Scientist: Our target is a bacterial protein containing a mannosyl-glycoprotein endo-beta-N-acetylglucosamidase-like domain. Its sequence is: MNISQYQWTIKTLRQSYKVKKISNFPASAMTAQAILESSYGQRTPRDIHSNKDSFNLFGIKGMGENGCVECWTREWDAKAKEYVLVKAHFRAYFNYEGSFNDYVKLISSTPRYKEALNYLDSPKQFVYELWKAGWATDWSYLEKVYKLIDQVNRIPAVLVK

The starting design is a 79-residue minibinder: QDEFDEYFEAISNGEQGDLSDFLLNPDEGPIKDQSFLKNASPEMREAVEKFREFYFKGDPKSKKLAKKYLRRFFKLLMQ

Predicted starting complex, target first:
């Protein structure tokens, strides 16, 4: 982690605490997943025509509070047994807080994620239940997110309050 | 700021963490000078260097200076 990534993490963790205050969702878990899934915000979907930034930290498809962005993405084609480039529409938000709020709404309203809602005070267990229910397919996802949760938990409180 | 003062006292009393290891033991913890400070501003580098210089002198006047440079470092981190 370099200084720019550390500064991005501090700002993002502050936003996660705002969301936690209302939703009770674990701030360290949300921040760790955002880091991993967006590469510290460097890989949020951008519209291929307008270059509009979606602020979509989690790659959620569909329509968001600020519409959507259209971009190329790689998807597994089970028939061809390979990854292919397809156009997809990703939800757009006005800022990262909007992305976290929609993440909370999606998880809270999707039946397969219901078990994770029993572990809002246990960040690693919360992420485990999301992964078990299909949030991500990467075999190393839990190891990566757990390491990031531990790193986030070591950020001094003075930097995030 | 109370939280900053609490942090400074905690690291002075040997409390460990990723950032305190970086500040006090630059060759030891998971955060390394070369990778962490690679894109840091000259002001950021100076704040870290001056903090270390005065922190390890140990006298009360140097401790006040170390605290000043740590506060500057934290302000730069939060920009």
């Amino acid at each position: 982690m370099n200084i720019s990534q550390y500064q991005w993490t501090i700002k993002t963790l502050r936003q996660s605490y705002k969301v936690k205050k209302i939703s009770n969702f674990p701030a360290s878990a949300m921040t760790a997943q955002a880091i991993l899934e967006s590469s510290y915000g460097q890989r949020t979907p951008r519209d291929i025509h307008s270059n509009k930034d979606s602020f979509n930290l989690f790659g959620i498809k569909g329509m968001g509070e600020n519409g959507c962005v259209e971009c190329w993405t790689r998807e597994w084609d089970a028939k061809a047994k390979e990854y292919v480039l397809v156009k997809a529409h990703f939800r757009a938000y006005f800022n990262y807080e909007g992305s976290f709020n929609d993440y909370v709404k999606l998880i809270s309203s999707t039946p397969r994620y219901k078990e994770a809602l029993n572990y809002l005070d246990s960040p690693k267990q919360f992420v485990y239940e999301l992964w078990k229910a299909g949030w991500a397919t990467d075999w190393s996802y839990l190891e990566k997110v757990y390491k990031l949760i531990d790193q986030v938990n070591r950020i001094p409180a003075v930097l995030v309050k | 700021q109370d939280e900053f003062d609490e942090y400074f006292e905690a690291i002075s009393n040997g409390e460990q963490g990723d950032l305190s290891d970086f500040l006090l033991n630059p060759d030891e913890g998971p955060i390394k000078d070369q990778s962490f400070l690679k894109n840091a501003s000259p002001e950021m580098r100076e704040a870290v260097e001056k903090f270390r210089e005065f922190y390890f002198k140990g006298d009360p006047k140097s401790k006040k200076l170390a605290k000043k440079y740590l506060r500057r470092f934290f302000k730069l981190l939060m920009q």

Where does it sit?

Colleague: On a largely helical site formed by the two ends of the target chain, from Met1 to Arg14 and from Gln151 to Lys161. All structures and binding outcomes here are computed predictions, not measurements.

Scientist: Each round is compared with the incumbent, the best design so far. The first is D18Q+A40L. Binder Asp18 forms a salt bridge with target Arg154, and Ala40, in a loop, grazes target Ile3. True or false: these mutations cost some binding.

Colleague: True, binding is predicted to fall, and the model cannot place the binder reliably. Neutral glutamine cannot keep the salt bridge, and leucine may crowd the loop, but either could be responsible.

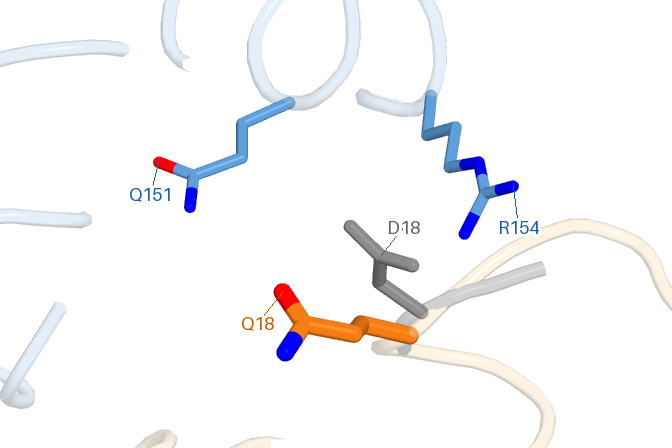
D18Q near target Gln151 and Arg154, with the old side chain gray, the new one orange and target residues blue. Only one of the repeated predictions is pictured each time, with dashes for its possible hydrogen bonds; only those that persist from model to model count as bonds in the text.

Scientist: Next is F4Y+F74Y. Binder Phe4 only brushes target Val158, while Phe74, in the fifth helix, rests against Val158 and Leu159. Tighter, looser or the same?

Colleague: Much looser, by prediction, with no dependable pose. Both mutations add a hydroxyl, which may be costly to bury against greasy side chains without a hydrogen-bond partner.

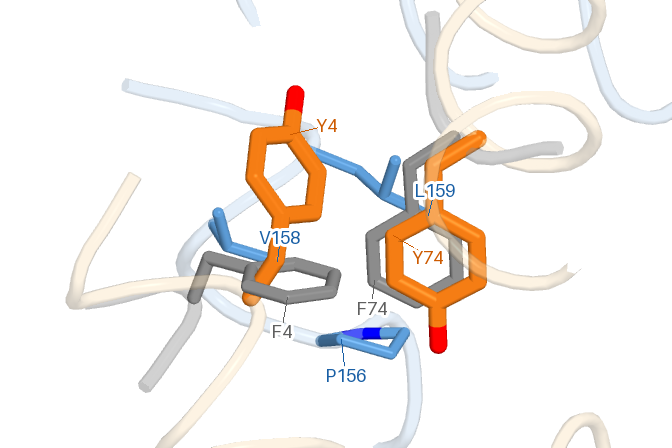
F74Y and F4Y with target Pro156, Val158 and Leu159.

Scientist: Is F36A+M78Y a help, a hindrance or neither? Binder Phe36, in the third helix, covers target Asn2, Ile3 and Tyr6 and makes a backbone-to-backbone hydrogen bond with Ile3. Binder Met78 touches target Leu159.

Colleague: A large predicted hindrance, and the binder's placement becomes uncertain. Alanine probably leaves a hollow where the ring was, though the bulky tyrosine could also contribute.

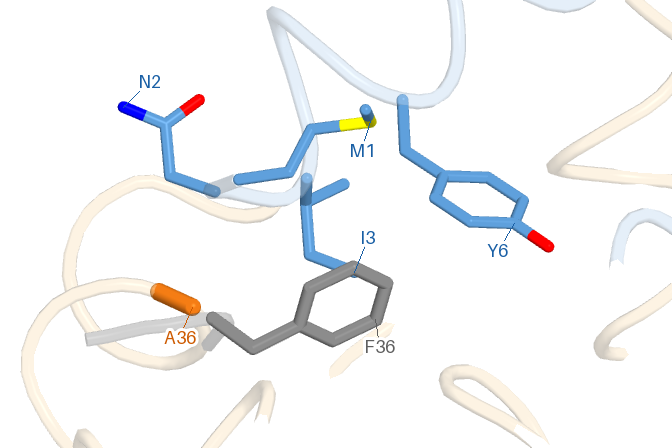
F36A with target Met1, Asn2, Ile3 and Tyr6.

Scientist: Now E3D+F4G+A40F. Binder Glu3 leans on target Val158 and pairs with Lys161, while Phe4 and Ala40 have only their glancing contacts. True or false: binding suffers.

Colleague: True, the computed binding is weaker, and there is no trustworthy pose to inspect. Aspartate has less reach, glycine may loosen the first helix, and phenylalanine may not fit the loop. The starting design stays.

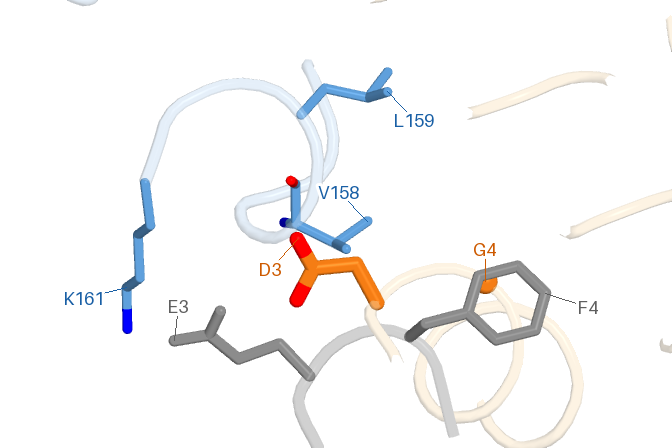
E3D and F4G, laid onto the earlier design's pose, with target Val158, Leu159 and Lys161.

Scientist: What about E3L alone, replacing that same glutamate beside target Val158 and Lys161? Tighter, looser or the same?

Colleague: Tighter, the model says, so this becomes the incumbent. Binder Leu3 keeps the contact with Val158 and gives up the salt bridge. An exposed charge pair often earns little because water competes for both partners, so a hydrophobic neighbor for the valine is plausibly worth more. Leucine also suits a helix.

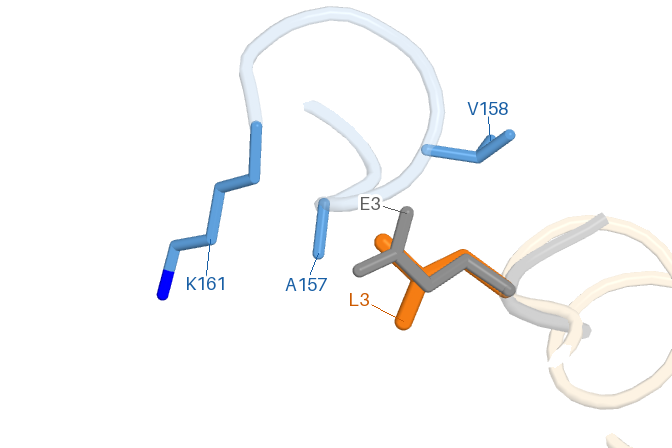
E3L with target Ala157, Val158 and Lys161.

Scientist: Then comes F4W+M44I+F74Y. Binder Phe4 skims target Val158, Met44 in the fourth helix meets target Ile3, and Phe74 lies against Val158 and Leu159. Help, hindrance or neither?

Colleague: A severe hindrance in the prediction, with no settled pose. F74Y has now appeared in two heavy losses, which casts suspicion on its hydroxyl. However, position 4 changes both times, and branched isoleucine may fit poorly at 44.

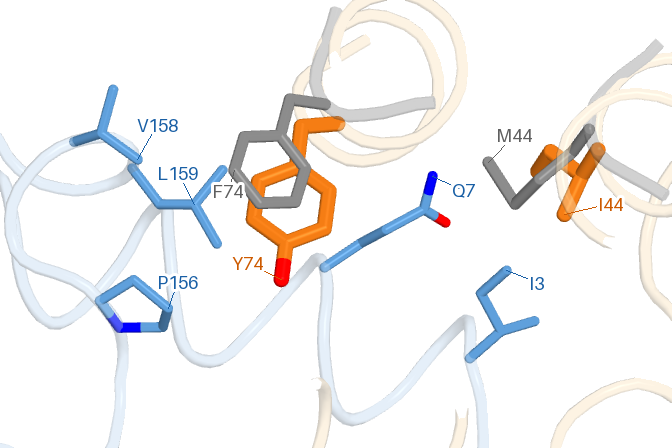
F74Y and M44I with target Ile3, Gln7, Pro156, Val158 and Leu159.

Scientist: I31F+N39D changes two binder loop residues. Ile31 contacts target Tyr6, and Asn39 just reaches target Ile3. True or false: the pair costs binding.

Colleague: False, it is predicted to gain binding, and both mutations carry forward. Phe31 spans target Met1 and Tyr6. Asp39 nestles against Asn2 and hydrogen-bonds to Ser4, including its backbone. Aspartate is well suited to the free backbone NH groups at the start of a helix, so it may cap the target's. Elsewhere, binder Leu3 now reaches Lys161, Leu19 reaches Tyr6, and Met44 reaches Gln7. The credit belongs to the pair.

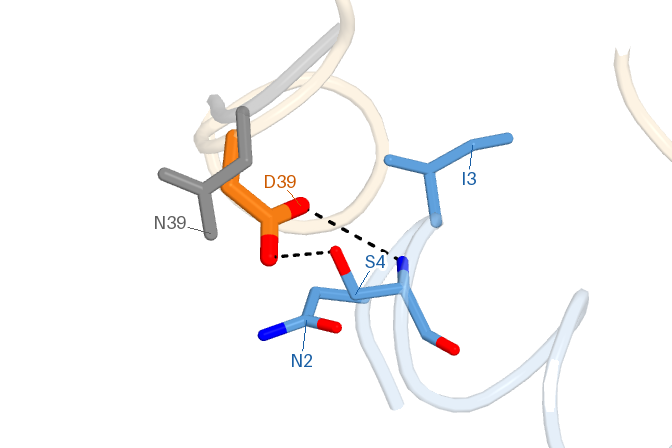
N39D with target Asn2, Ile3 and Ser4.

Scientist: Your verdict on D18N+L77K? Binder Asp18 has its salt bridge to target Arg154, and Leu77 sits among target Ile3, Tyr6 and Leu159.

Colleague: Far looser, as modelled, and no convincing complex emerges. Asparagine removes the charge facing Arg154, while lysine brings a charge into a hydrophobic patch. Either could hurt.

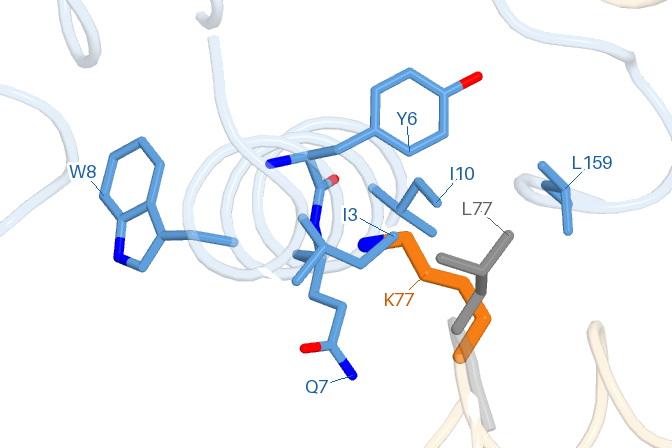
L77K, laid onto the earlier design's pose, with target Ile3, Tyr6, Gln7, Ile10 and Leu159.

Scientist: Would Y7F+M78R help, hinder or do neither? Binder Tyr7 lies over target Pro156 and Val158, and Met78 over Leu159.

Colleague: Neither, really. Predicted binding is about level, so the incumbent stands. Phe7 keeps Pro156 but loses Val158, and binder Leu3 picks up Ala157. Arg78 retains Leu159 and hydrogen-bonds to the backbone of Val158, Leu159 and Lys161, but it also sits near the positive target Arg14. Gains and costs may cancel.

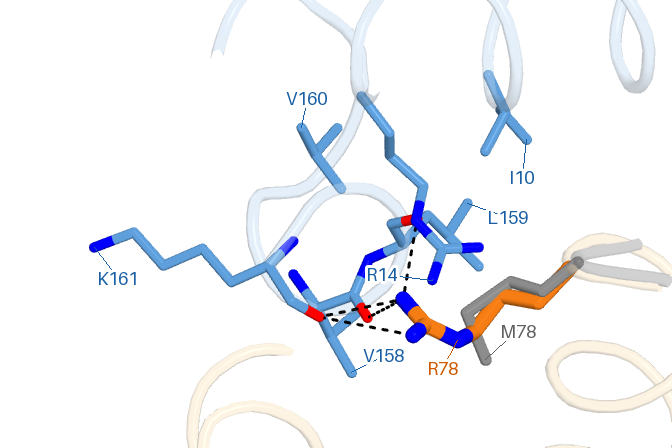
M78R with target Arg14, Val158, Leu159 and Lys161.

Scientist: Consider F36Q+M78I. Binder Phe36 has target Asn2, Ile3 and Tyr6 under it, plus its backbone bond, and Met78 has Leu159. True or false: some binding goes.

Colleague: True, a loss is predicted. Gln36 keeps Asn2 and the backbone bond but no longer packs against Ile3 or Tyr6. Ile78 touches Arg14 and Leu159. Binder Phe31 gains Asn2 and Ile3, while Asp39, Met44 and Phe73 each give up a contact. The missing ring is a likely cause, though it is not isolated here.

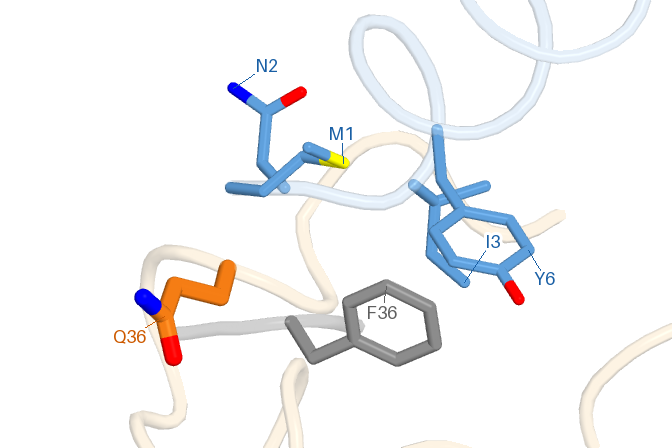
F36Q with target Met1, Asn2, Ile3 and Tyr6.

Scientist: And F36M by itself, at that same spot on target Asn2, Ile3 and Tyr6? Tighter, looser or the same?

Colleague: The prediction is much looser. Met36 still touches Ile3 and Tyr6 but loses Asn2 and the backbone bond. Binder Tyr7 also slips off Val158, Asp18 packs less against Arg154, and Phe31 leaves Met1. Being hydrophobic seems insufficient here. The flat, rigid ring may hold the backbone and the surrounding interface in register.

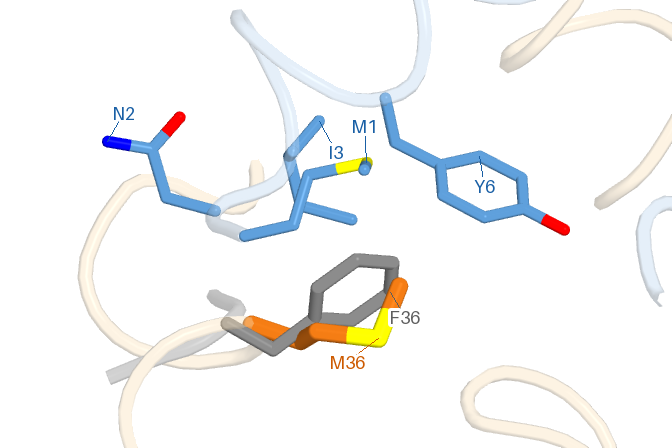
F36M with target Met1, Asn2, Ile3 and Tyr6.

Scientist: Next, F31L+F36N+F74A. Binder Phe31 touches target Met1 and Tyr6, Phe36 covers Asn2, Ile3 and Tyr6, and Phe74 meets Val158 and Leu159. Help, hindrance or neither?

Colleague: A major computed hindrance, leaving the pose unresolved. Removing these rings probably strips hydrophobic cover from both halves of the site, although their shares cannot be separated.

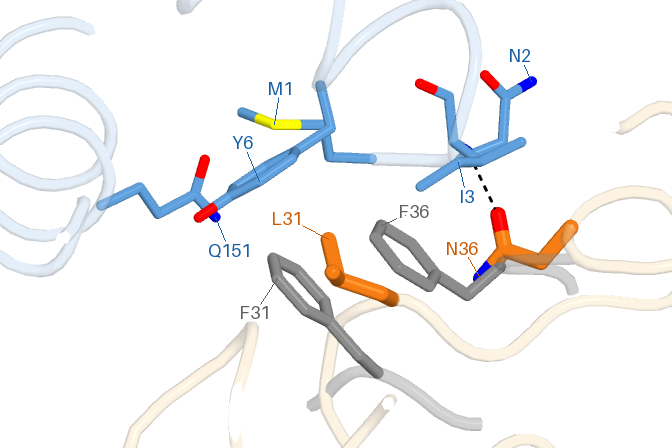
F36N and F31L with target Met1, Asn2, Ile3 and Tyr6.

Scientist: Now E49K+D59S+M78R. Binder Glu49, in the fourth helix, and Asp59, in a loop, have no lasting contact with the target. Met78 rests on target Leu159. True or false: this weakens binding.

Colleague: False, predicted binding improves, and all three mutations enter the incumbent. Lys49 and Ser59 stay clear of the target. Arg78 again packs against Leu159 and bonds to the backbone of Val158, Leu159 and Lys161. Its own backbone also bonds to Arg14, despite their like charges.

Arginine's long stem and hydrogen-bond donors plausibly suit this end of the target. Yet M78R gives no net gain alongside Y7F, so keeping Tyr7 or making the distant changes may matter. The contacts don't settle which.

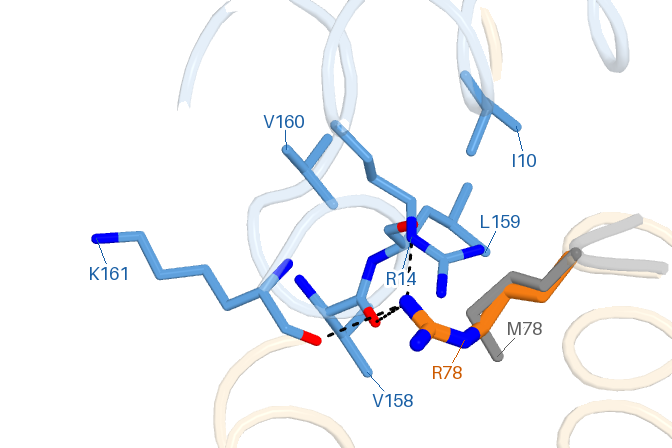
M78R with target Arg14, Val158, Leu159 and Lys161.

Scientist: What is your verdict on L3A+D39N? Binder Leu3 contacts target Val158 and Lys161. Asp39 sits against Asn2 and hydrogen-bonds to Ser4 and the backbone of Ile3 and Ser4.

Colleague: Far looser, according to the model. Ala3 keeps only Val158, and Asn39 merely skirts Asn2 and Ser4, without the hydrogen bonds. That fits the idea that the helix start prefers a negative charge, though the shorter side chain at binder position 3 may share the blame.

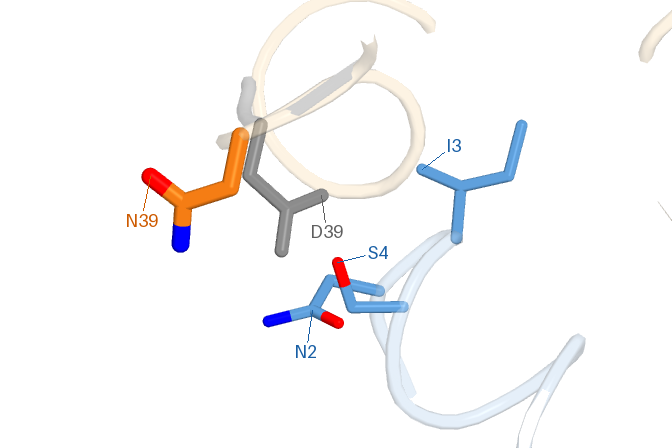
D39N with target Asn2, Ile3 and Ser4.

Scientist: Does L37Q+L77F help, hinder or do neither? Binder Leu37, in the third helix, touches target Ile3, and Leu77 touches Tyr6 and Leu159.

Colleague: It is expected to hinder greatly. Gln37 loses hold of the target, while Phe77 reaches Ile3, Tyr6, Gln7, Ile10 and Leu159 and makes a backbone bond to Gln7. Other contacts shuffle: some appear, but binder Leu19 loses Tyr6, Phe31 loses Met1, and Phe36 loses Asn2. The larger ring may displace its neighbors, or glutamine may weaken the hydrophobic cluster. More contacts at one position need not mean a better fit.

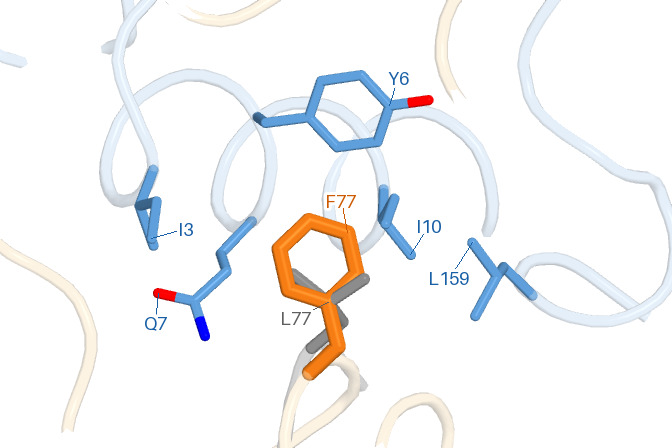
L77F with target Ile3, Tyr6, Gln7, Ile10 and Leu159.

Scientist: Take F36Y+D39I+L76Q. Binder Phe36 covers target Asn2, Ile3 and Tyr6, Asp39 bonds to Ile3 and Ser4, and the backbone of Leu76 bonds to Gln7. True or false: binding is lost.

Colleague: True, the predicted loss is large, with no reliable placement. Isoleucine cannot make aspartate's side-chain hydrogen bonds, tyrosine adds a hydroxyl in close quarters, and glutamine might disturb the binder's own packing. Any of these could contribute.

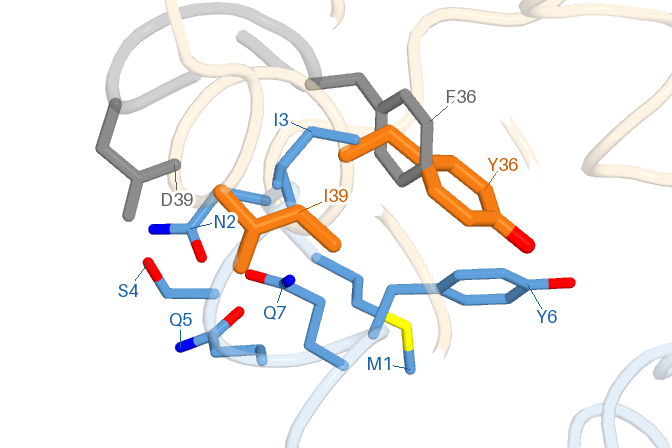
F36Y and D39I, laid onto the earlier design's pose, with target Asn2, Ile3, Ser4 and Tyr6.

Scientist: Which design comes out best overall?

Colleague: The one carrying E3L+I31F+N39D+E49K+D59S+M78R. It is predicted to bind far better than the start, with a confidently modelled interface: QDLFDEYFEAISNGEQGDLSDFLLNPDEGPFKDQSFLKDASPEMREAVKKFREFYFKGSPKSKKLAKKYLRRFFKLLRQ

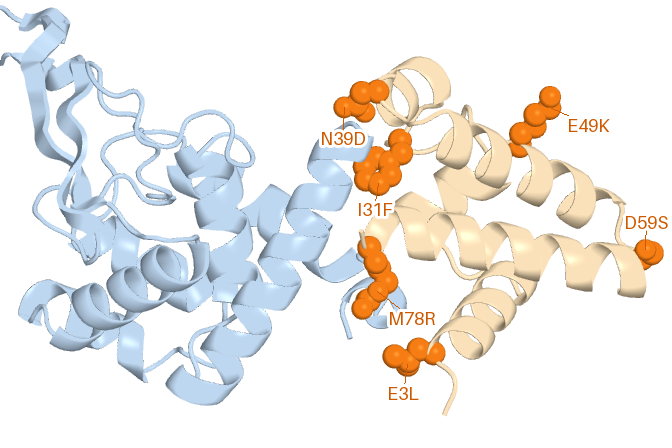
The whole final complex, with the target pale blue, the binder pale orange and side chains that differ from the start as orange spheres.

Scientist: So what does this target want from a binder?

Colleague: The predictions favor hydrophobic cover over both ends of its chain. Around target Ile3 and Tyr6, that means binder Phe36, supported by Phe31, Leu37 and Met44. Along target Pro156, Val158 and Leu159, it means Leu3, Tyr7, Leu19 and Phe74, with Leu77 bridging the halves. At the edges, they favor Asp39 at the target's helix start and Asp18 facing Arg154, and they accommodate Arg78 against the C-terminal backbone.

The firmest lessons, from single mutations, are phenylalanine over methionine at binder position 36 and leucine over glutamate at 3. The combined rounds more tentatively advise against neutralizing either aspartate, shrinking the aromatic rings or adding hydroxyls at 36 and 74, enlarging Ala40, and putting charge or extra bulk at 77.